The starting design is a 113-residue nanobody modelled against the immunity protein Imm1 from Pseudonocardiaceae. It lies across a surface made mostly of strands, using all three CDRs and some framework. The structures and outcomes below are computed with a structural model, so they are plausible but unverified by experiment.

Target: MVALRAWYDPDNDDEPIIVGTTADVDTFLDRLQADRAAMQVPPLMQLSRRDAEGWAVLHIGVNTDRGVLAHTDATGSFVTTNGTATDQPLTYDYMGHVREVPGNAEVPLDDVRRAVHEFVITNGARPTSVEWQPDEV

Starting nanobody: DVQLQASGGGSVQAGGSLRLSCVASQNIPPSFPIGWYRQVPGSQRERVALIFGDNTALAGSVEGRFTISRDNAKNSIYLQMNNLKPEDSAVYYCRADSFSGYWGQGTQVTVSS

Numbering is sequential along each chain and follows no antibody scheme. In CDR1, S31 rests on target W7 and hydrogen bonds to target Q46 and Y94, while F32 lies against target Y94 and H97. In CDR2, L50, N55 and A57 gather around target W55, and F52 covers target S48 and V57. In CDR3, S98 hydrogen bonds to target D135 and F99 leans on target R99. Framework residues reach the target's C-terminal tail and the turn following its D73. All mutations are in the nanobody, and each mutant is built on and compared with the best design so far, the incumbent.

The first mutant, F32M with S100E, is predicted to bind far worse. The model cannot place it with confidence, so there are no new contacts to read. Methionine gives up the ring that lay against target Y94 and H97, and the glutamate puts a negative charge where serine grazed target E100. Either could be responsible.

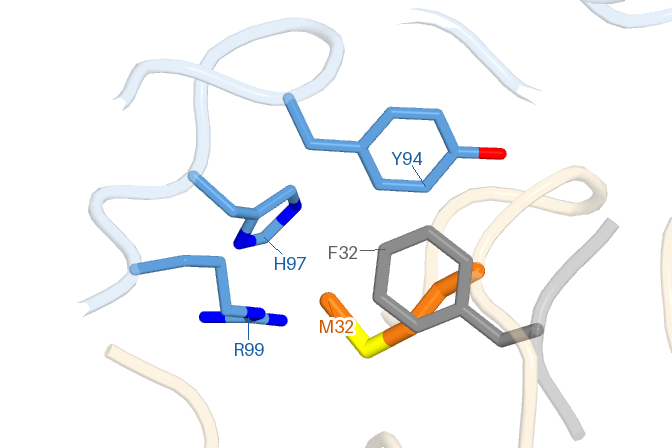
F32M beside target Y94, H97 and R99, with the old side chain gray, the new one orange and target residues blue. In every panel, a dashed line is a polar contact in that particular model; some don't hold up in repeat predictions, and the text doesn't count them.

With S31N and F99A, predicted binding is much weaker. Again no reliable pose emerges. Asparagine may fit poorly where the small serine sat among target W7, Q46 and Y94, and alanine removes the ring that met target R99. The two effects cannot be separated.

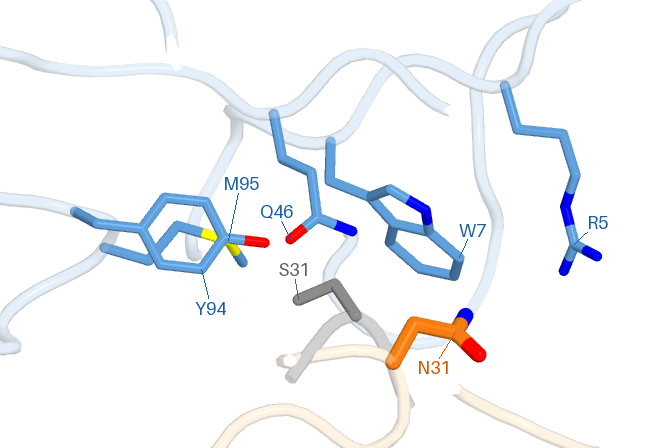
S31N with target W7, Q46 and Y94.

F52N with D97L leaves predicted binding about the same. N52 trades the ring's contact with target S48 and V57 for a hydrogen bond to that serine, while the nanobody's P33 picks up the valine. L97 reaches target T72, and its backbone bonds to target R99. Gains and losses may simply cancel, and the starting design stays.

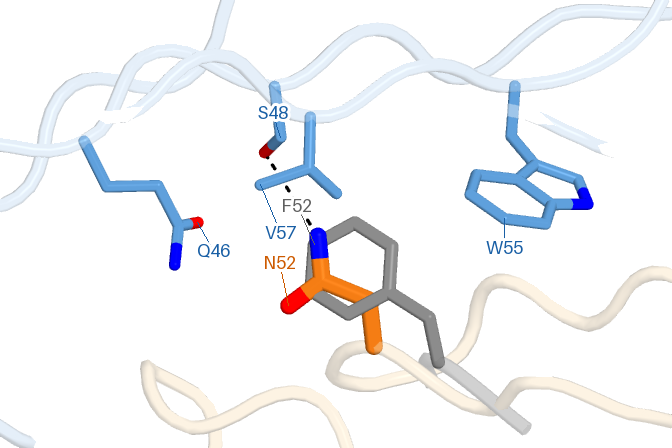
F52N with target S48, W55 and V57.

G53E plus F99K is also computed to be neutral. E53 forms salt bridges with target R5 and R50, and neighboring D54 pairs with the same R50. K99 only skims the area around target R99, where the phenylalanine made firm contact. Acids suit this arginine patch, but the pair brings no net gain and is dropped.

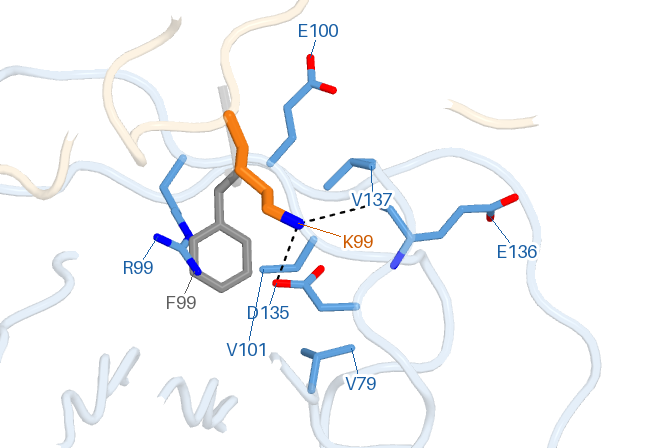
F99K near target R99, E100 and D135.

The triple mutant F32S, L50F and F99W is computed to be strongly unfavorable. Its position on the target is uncertain. Serine strips the ring from beside target Y94 and H97, while the other mutations add bulk at target W55 and R99. Lost contact and crowding are both possible explanations.

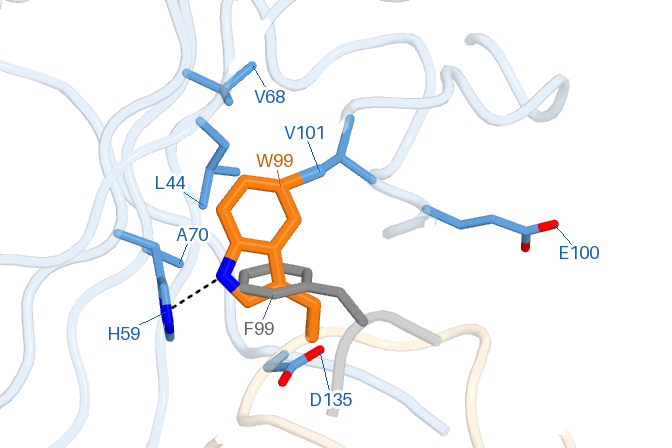
F99W with target L44, H59, A70 and V101.

P30K is predicted to bind better. Proline only brushed target D13, whereas lysine lies along target D13 and D14 and makes a backbone hydrogen bond to the former. Nearby, S31 also bonds to target D13, F32 gains target R99 and P33 gains target H59. A positive side chain suits this acidic loop, and removing proline frees a backbone NH, so both may help CDR1 settle. This becomes the incumbent.

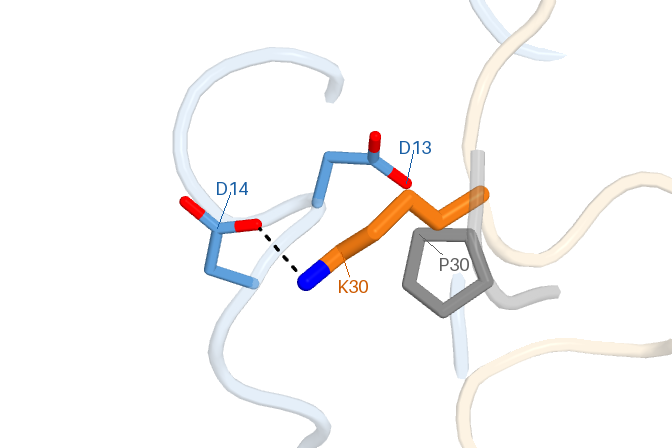
P30K beside target D13 and D14.

Combining Q26S, T56E and S100K makes predicted binding far weaker. S26 loses a slight contact with target H97, and E56 loses the backbone hydrogen bond that threonine made to target R50. K100 bonds to target E100, but backbone to backbone, with no salt bridge. S31 also loses its backbone bond to target D13. No single cause stands out.

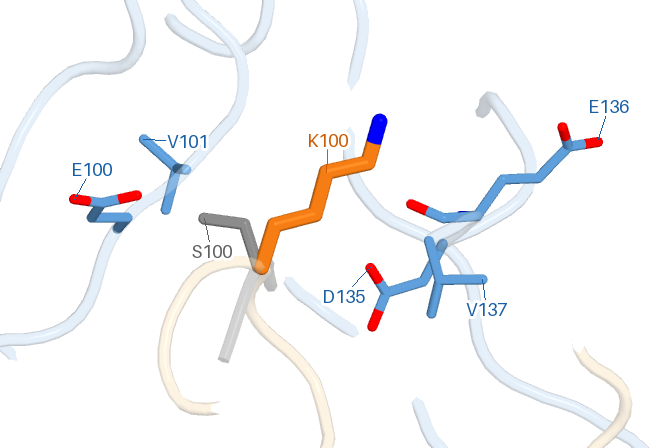
S100K with target E100, D135 and E136.

L50G with D97E is predicted to bind worse. Glycine keeps little of the leucine's contact with target W55, and although E97 reaches target T72, K30 comes away from target D13 and D14. Uncovering the tryptophan is a plausible cost, though the changes extend well beyond that spot.

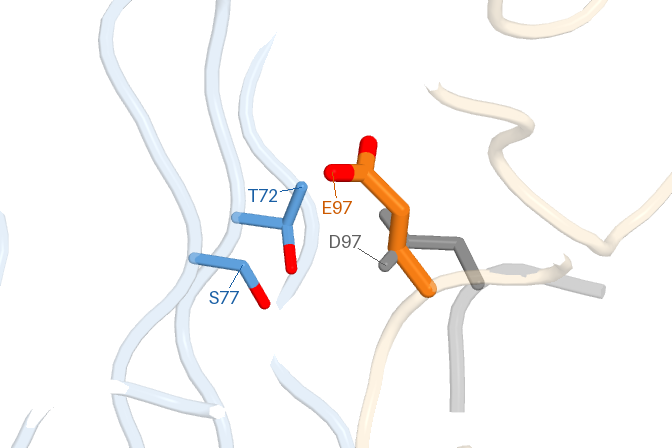
D97E with target T72 and S77.

I28P together with S98P is computed to be favorable. Position 28 remains marginal, just touching target H97 before and after. P98, replacing a serine now only loosely near target D135, sits against target H59 and A70. Its backbone and that of A96 hydrogen bond to target R99, while F99 gives up target H59. The contacts point toward P98, whose ring may also stiffen CDR3, but neither proline is tested alone. Both enter the incumbent.

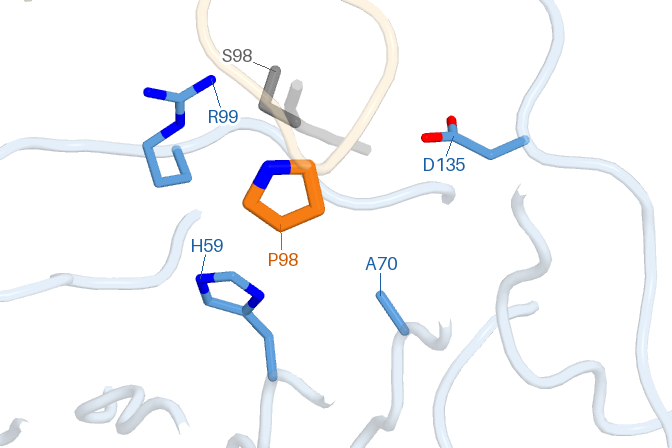
S98P with target H59, A70, R99 and D135.

For F32L, L50P and P98G, predicted binding is much weaker. L32 keeps target H97 but loses target Y94 and R99. P50 still meets target W55, while G98 keeps its backbone bond but leaves target H59 and A70 behind. The salt bridge from R95 to target D135 and backbone bonds from T56 and A96 go too. Thinner packing in both CDR1 and CDR3 probably contributes.

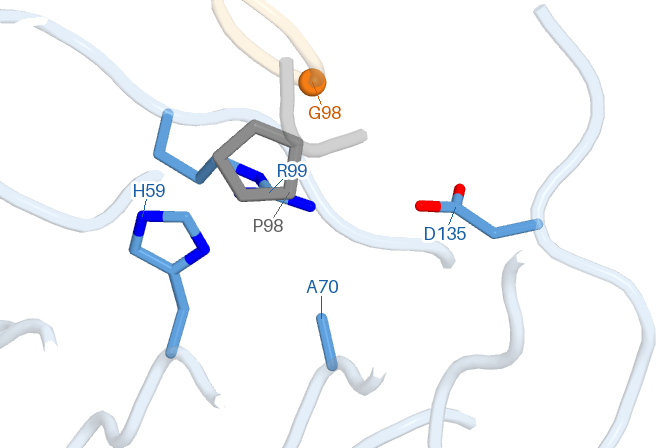
P98G with target H59, A70 and R99.

P29F, P33L and N55Q give no appreciable change in predicted binding. F29 adds target P10 and D13 to the proline's contacts with target M95 and H97. L33 shifts from target H59 to T72, and Q55 adds target W55. Against that, S31 loses its bond to target Y94 and F32 loses target R99. Extra surface seems to come at the expense of existing contacts, and the incumbent stays.

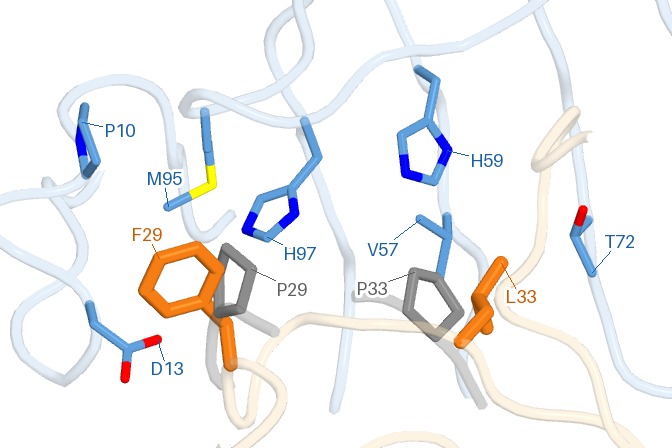
P29F and P33L with target P10, D13, H59, T72, M95 and H97.

T56I, F99P and S100N are likewise predicted to bind about as well as the incumbent. I56 keeps the backbone bond to target R50. By now F99 occupies a largely hydrophobic patch that includes target L44, A70, V79 and V101. Proline covers less of it but stays nonpolar, meeting target H59, R99 and V101. New backbone bonds from N100 to target E100 and from D97 to target R99 may compensate. None of these mutations is kept.

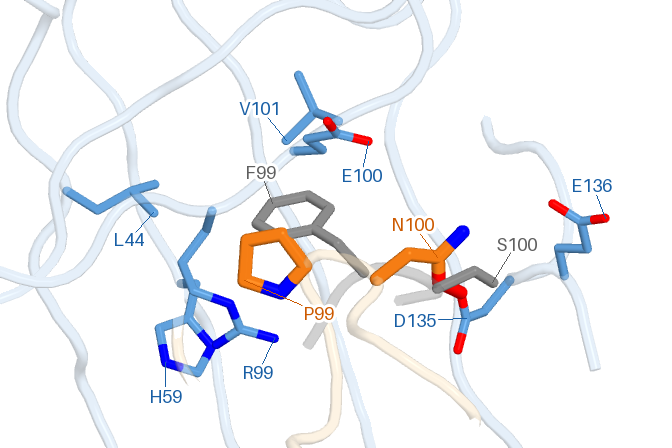
F99P and S100N with target H59, R99, E100 and V101.

G53Y with A57F is computed to be unfavorable. Y53 reaches target W7 from a previously unengaged position, and F57 adds target A74 to the alanine's contact with target W55. Meanwhile F52 loses target S48. The contacts look richer overall and do not readily explain the decline.

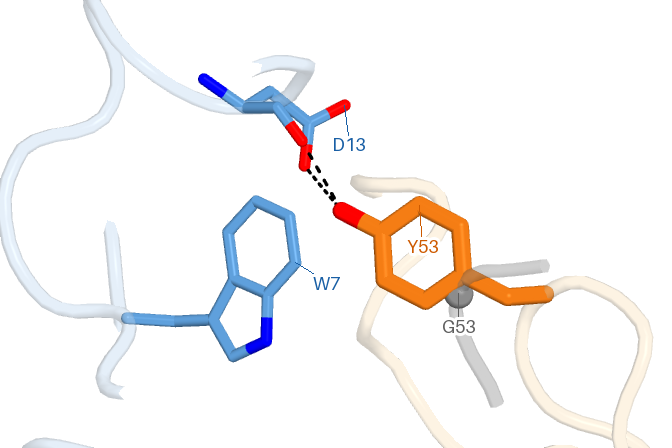
G53Y with target W7 and D13.

With A57F, D97G and G101R, predicted binding is stronger. F57 presents a ring to target W55, while G97 and R101 only graze target R99 and P89, respectively. The clearer changes are indirect: R47 trades its bond to target S77 for a salt bridge with target E136, R95 bonds to the backbone of target D135, and F99 regains target H59, though T56 loses target R50. Removing an acid and adding a base may suit the target's acidic tail. Credit cannot be divided, and all three are carried forward.

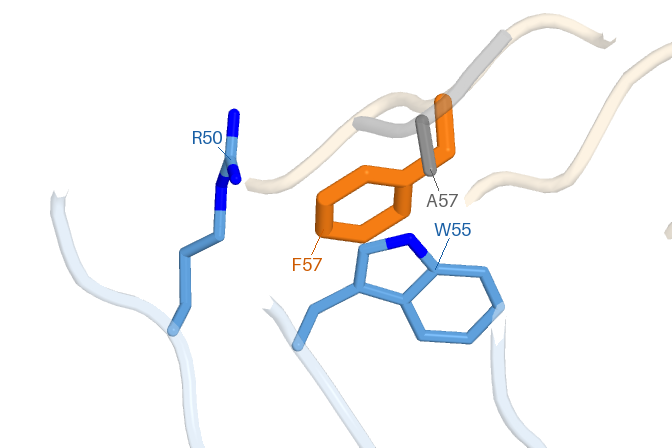
A57F with target R50 and W55.

I34M, G53Y and N55D are together predicted to bind far worse. Position 34 stays off the target. Y53 reaches target W7, D14 and P16, and D55 forms salt bridges with target R5 and R50. However, S31 loses its backbone bond to target D13, and F99 loses target H59. Both mutants carrying Y53 have lost, which suggests it intrudes where CDR1 binds, although it is never isolated.

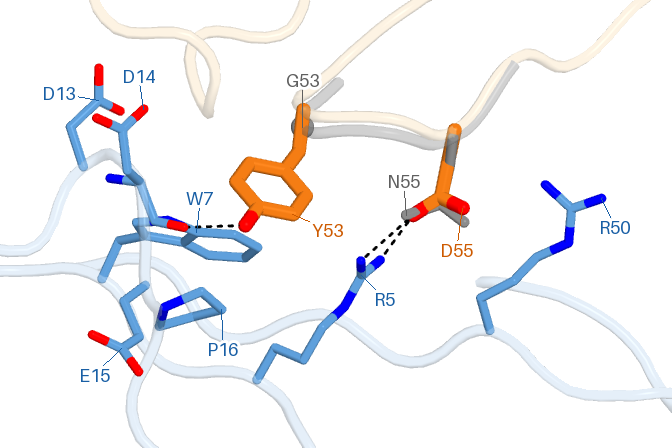
G53Y and N55D with target R5, W7, D14, P16 and R50.

F99S alone is computed to be highly unfavorable. Serine hydrogen bonds to target R99 and the backbone of target E100, but vacates the patch formed by target L44, H59, A70, V79 and V101. The bonds from R47 and R95 to the target's tail gained earlier also disappear. Nonpolar coverage apparently matters more here than new hydrogen bonds. Proline and lysine were tolerated in earlier backgrounds, perhaps helped by their larger hydrocarbon portions and their companion mutations.

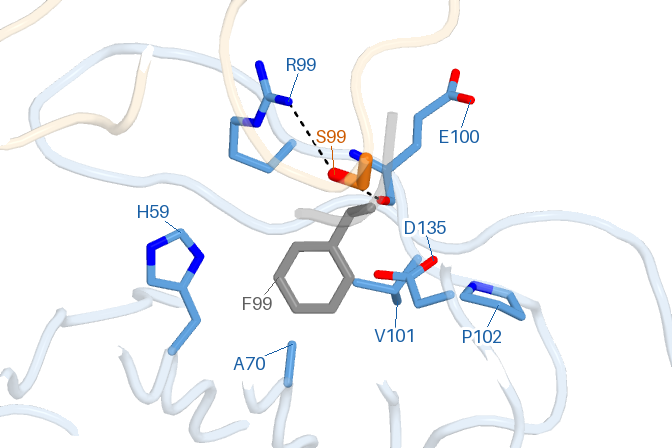
F99S with target H59, A70, R99, E100 and V101.

F52N with N55D leaves predicted binding essentially unchanged. N52 swaps contact with target S48, W55 and V57 for a hydrogen bond to target Q46. D55 gains a salt bridge with target R5, while those from K30 to target D14 and R47 to target E136 are lost. The incumbent stays. Since D55 is tolerated here, it is a less likely culprit in the earlier triple mutant.

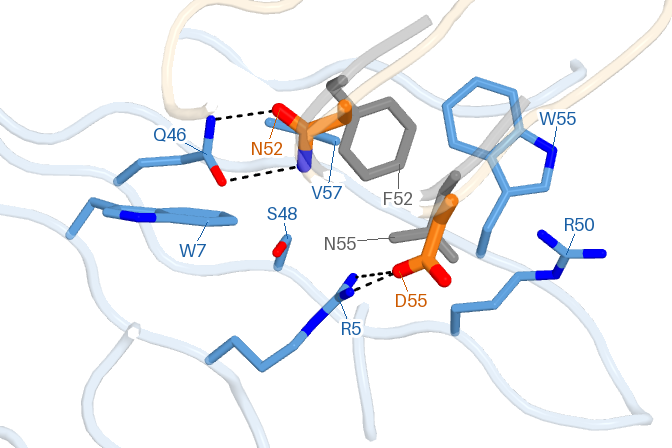
F52N and N55D with target R5, Q46, R50, W55 and V57.

F32Y with F57W is predicted to bind better. Y32 keeps target Y94 and R99, exchanges target H97 for H59, and adds a hydrogen bond to the arginine, as its new hydroxyl allows. W57 spans target W55 and A74. F99 gains a backbone bond to target R99 but loses target H59, K30 loses some contact with target D13, and the nanobody's D1 comes close to the like-charged target E100. Both mutations extend an existing aromatic contact, either may drive the gain, and both are kept.

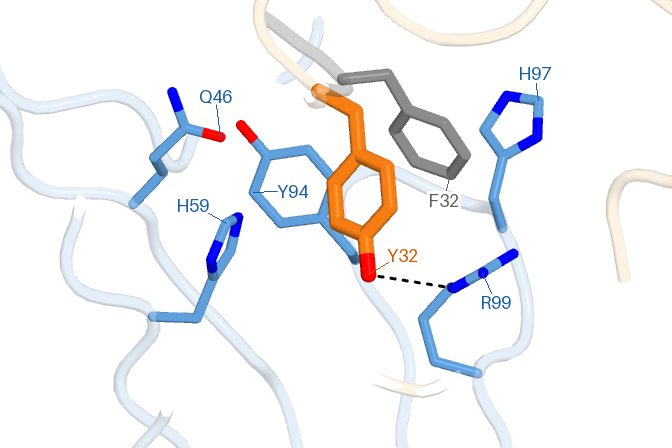
F32Y with target H59, Y94, H97 and R99.

That mutant is the best design overall, carrying I28P, P30K, F32Y, A57W, D97G, S98P and G101R. It is predicted to bind far better than the start, with a confidently modelled interface.

Final nanobody: DVQLQASGGGSVQAGGSLRLSCVASQNPPKSYPIGWYRQVPGSQRERVALIFGDNTWLAGSVEGRFTISRDNAKNSIYLQMNNLKPEDSAVYYCRAGPFSRYWGQGTQVTVSS

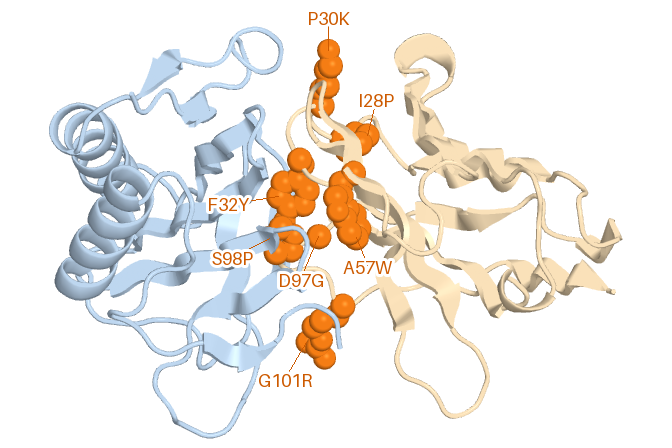
The whole final complex, with the target pale blue, the nanobody pale orange and side chains that differ from the start as orange spheres.

For this target, the predictions favor a CDR1 with lysine at 30 beside the target's D13 and D14, the original serine at 31, and an aromatic at 32, where tyrosine meets target H59, Y94 and R99. In CDR3 they favor proline at 98 against target H59 and A70, followed by phenylalanine over the target's L44, V79 and V101 patch. Around target W55, the preferred combination is leucine at 50 and a large aromatic at 57. Arginines at 47, 95 and 101 complement target E136, D135 and E100, respectively. Only lysine at 30 and phenylalanine at 99 are supported by single mutants, so the rest is inferred from combinations and contacts.

The predictions argue against serine at 99 and, less directly, against removing the ring at 32, replacing leucine at 50, or placing tyrosine at 53. Position 52 appears more forgiving. Extra salt bridges from CDR2 to target R5 and R50 never come with a net predicted gain, so new contacts are best judged alongside what they displace.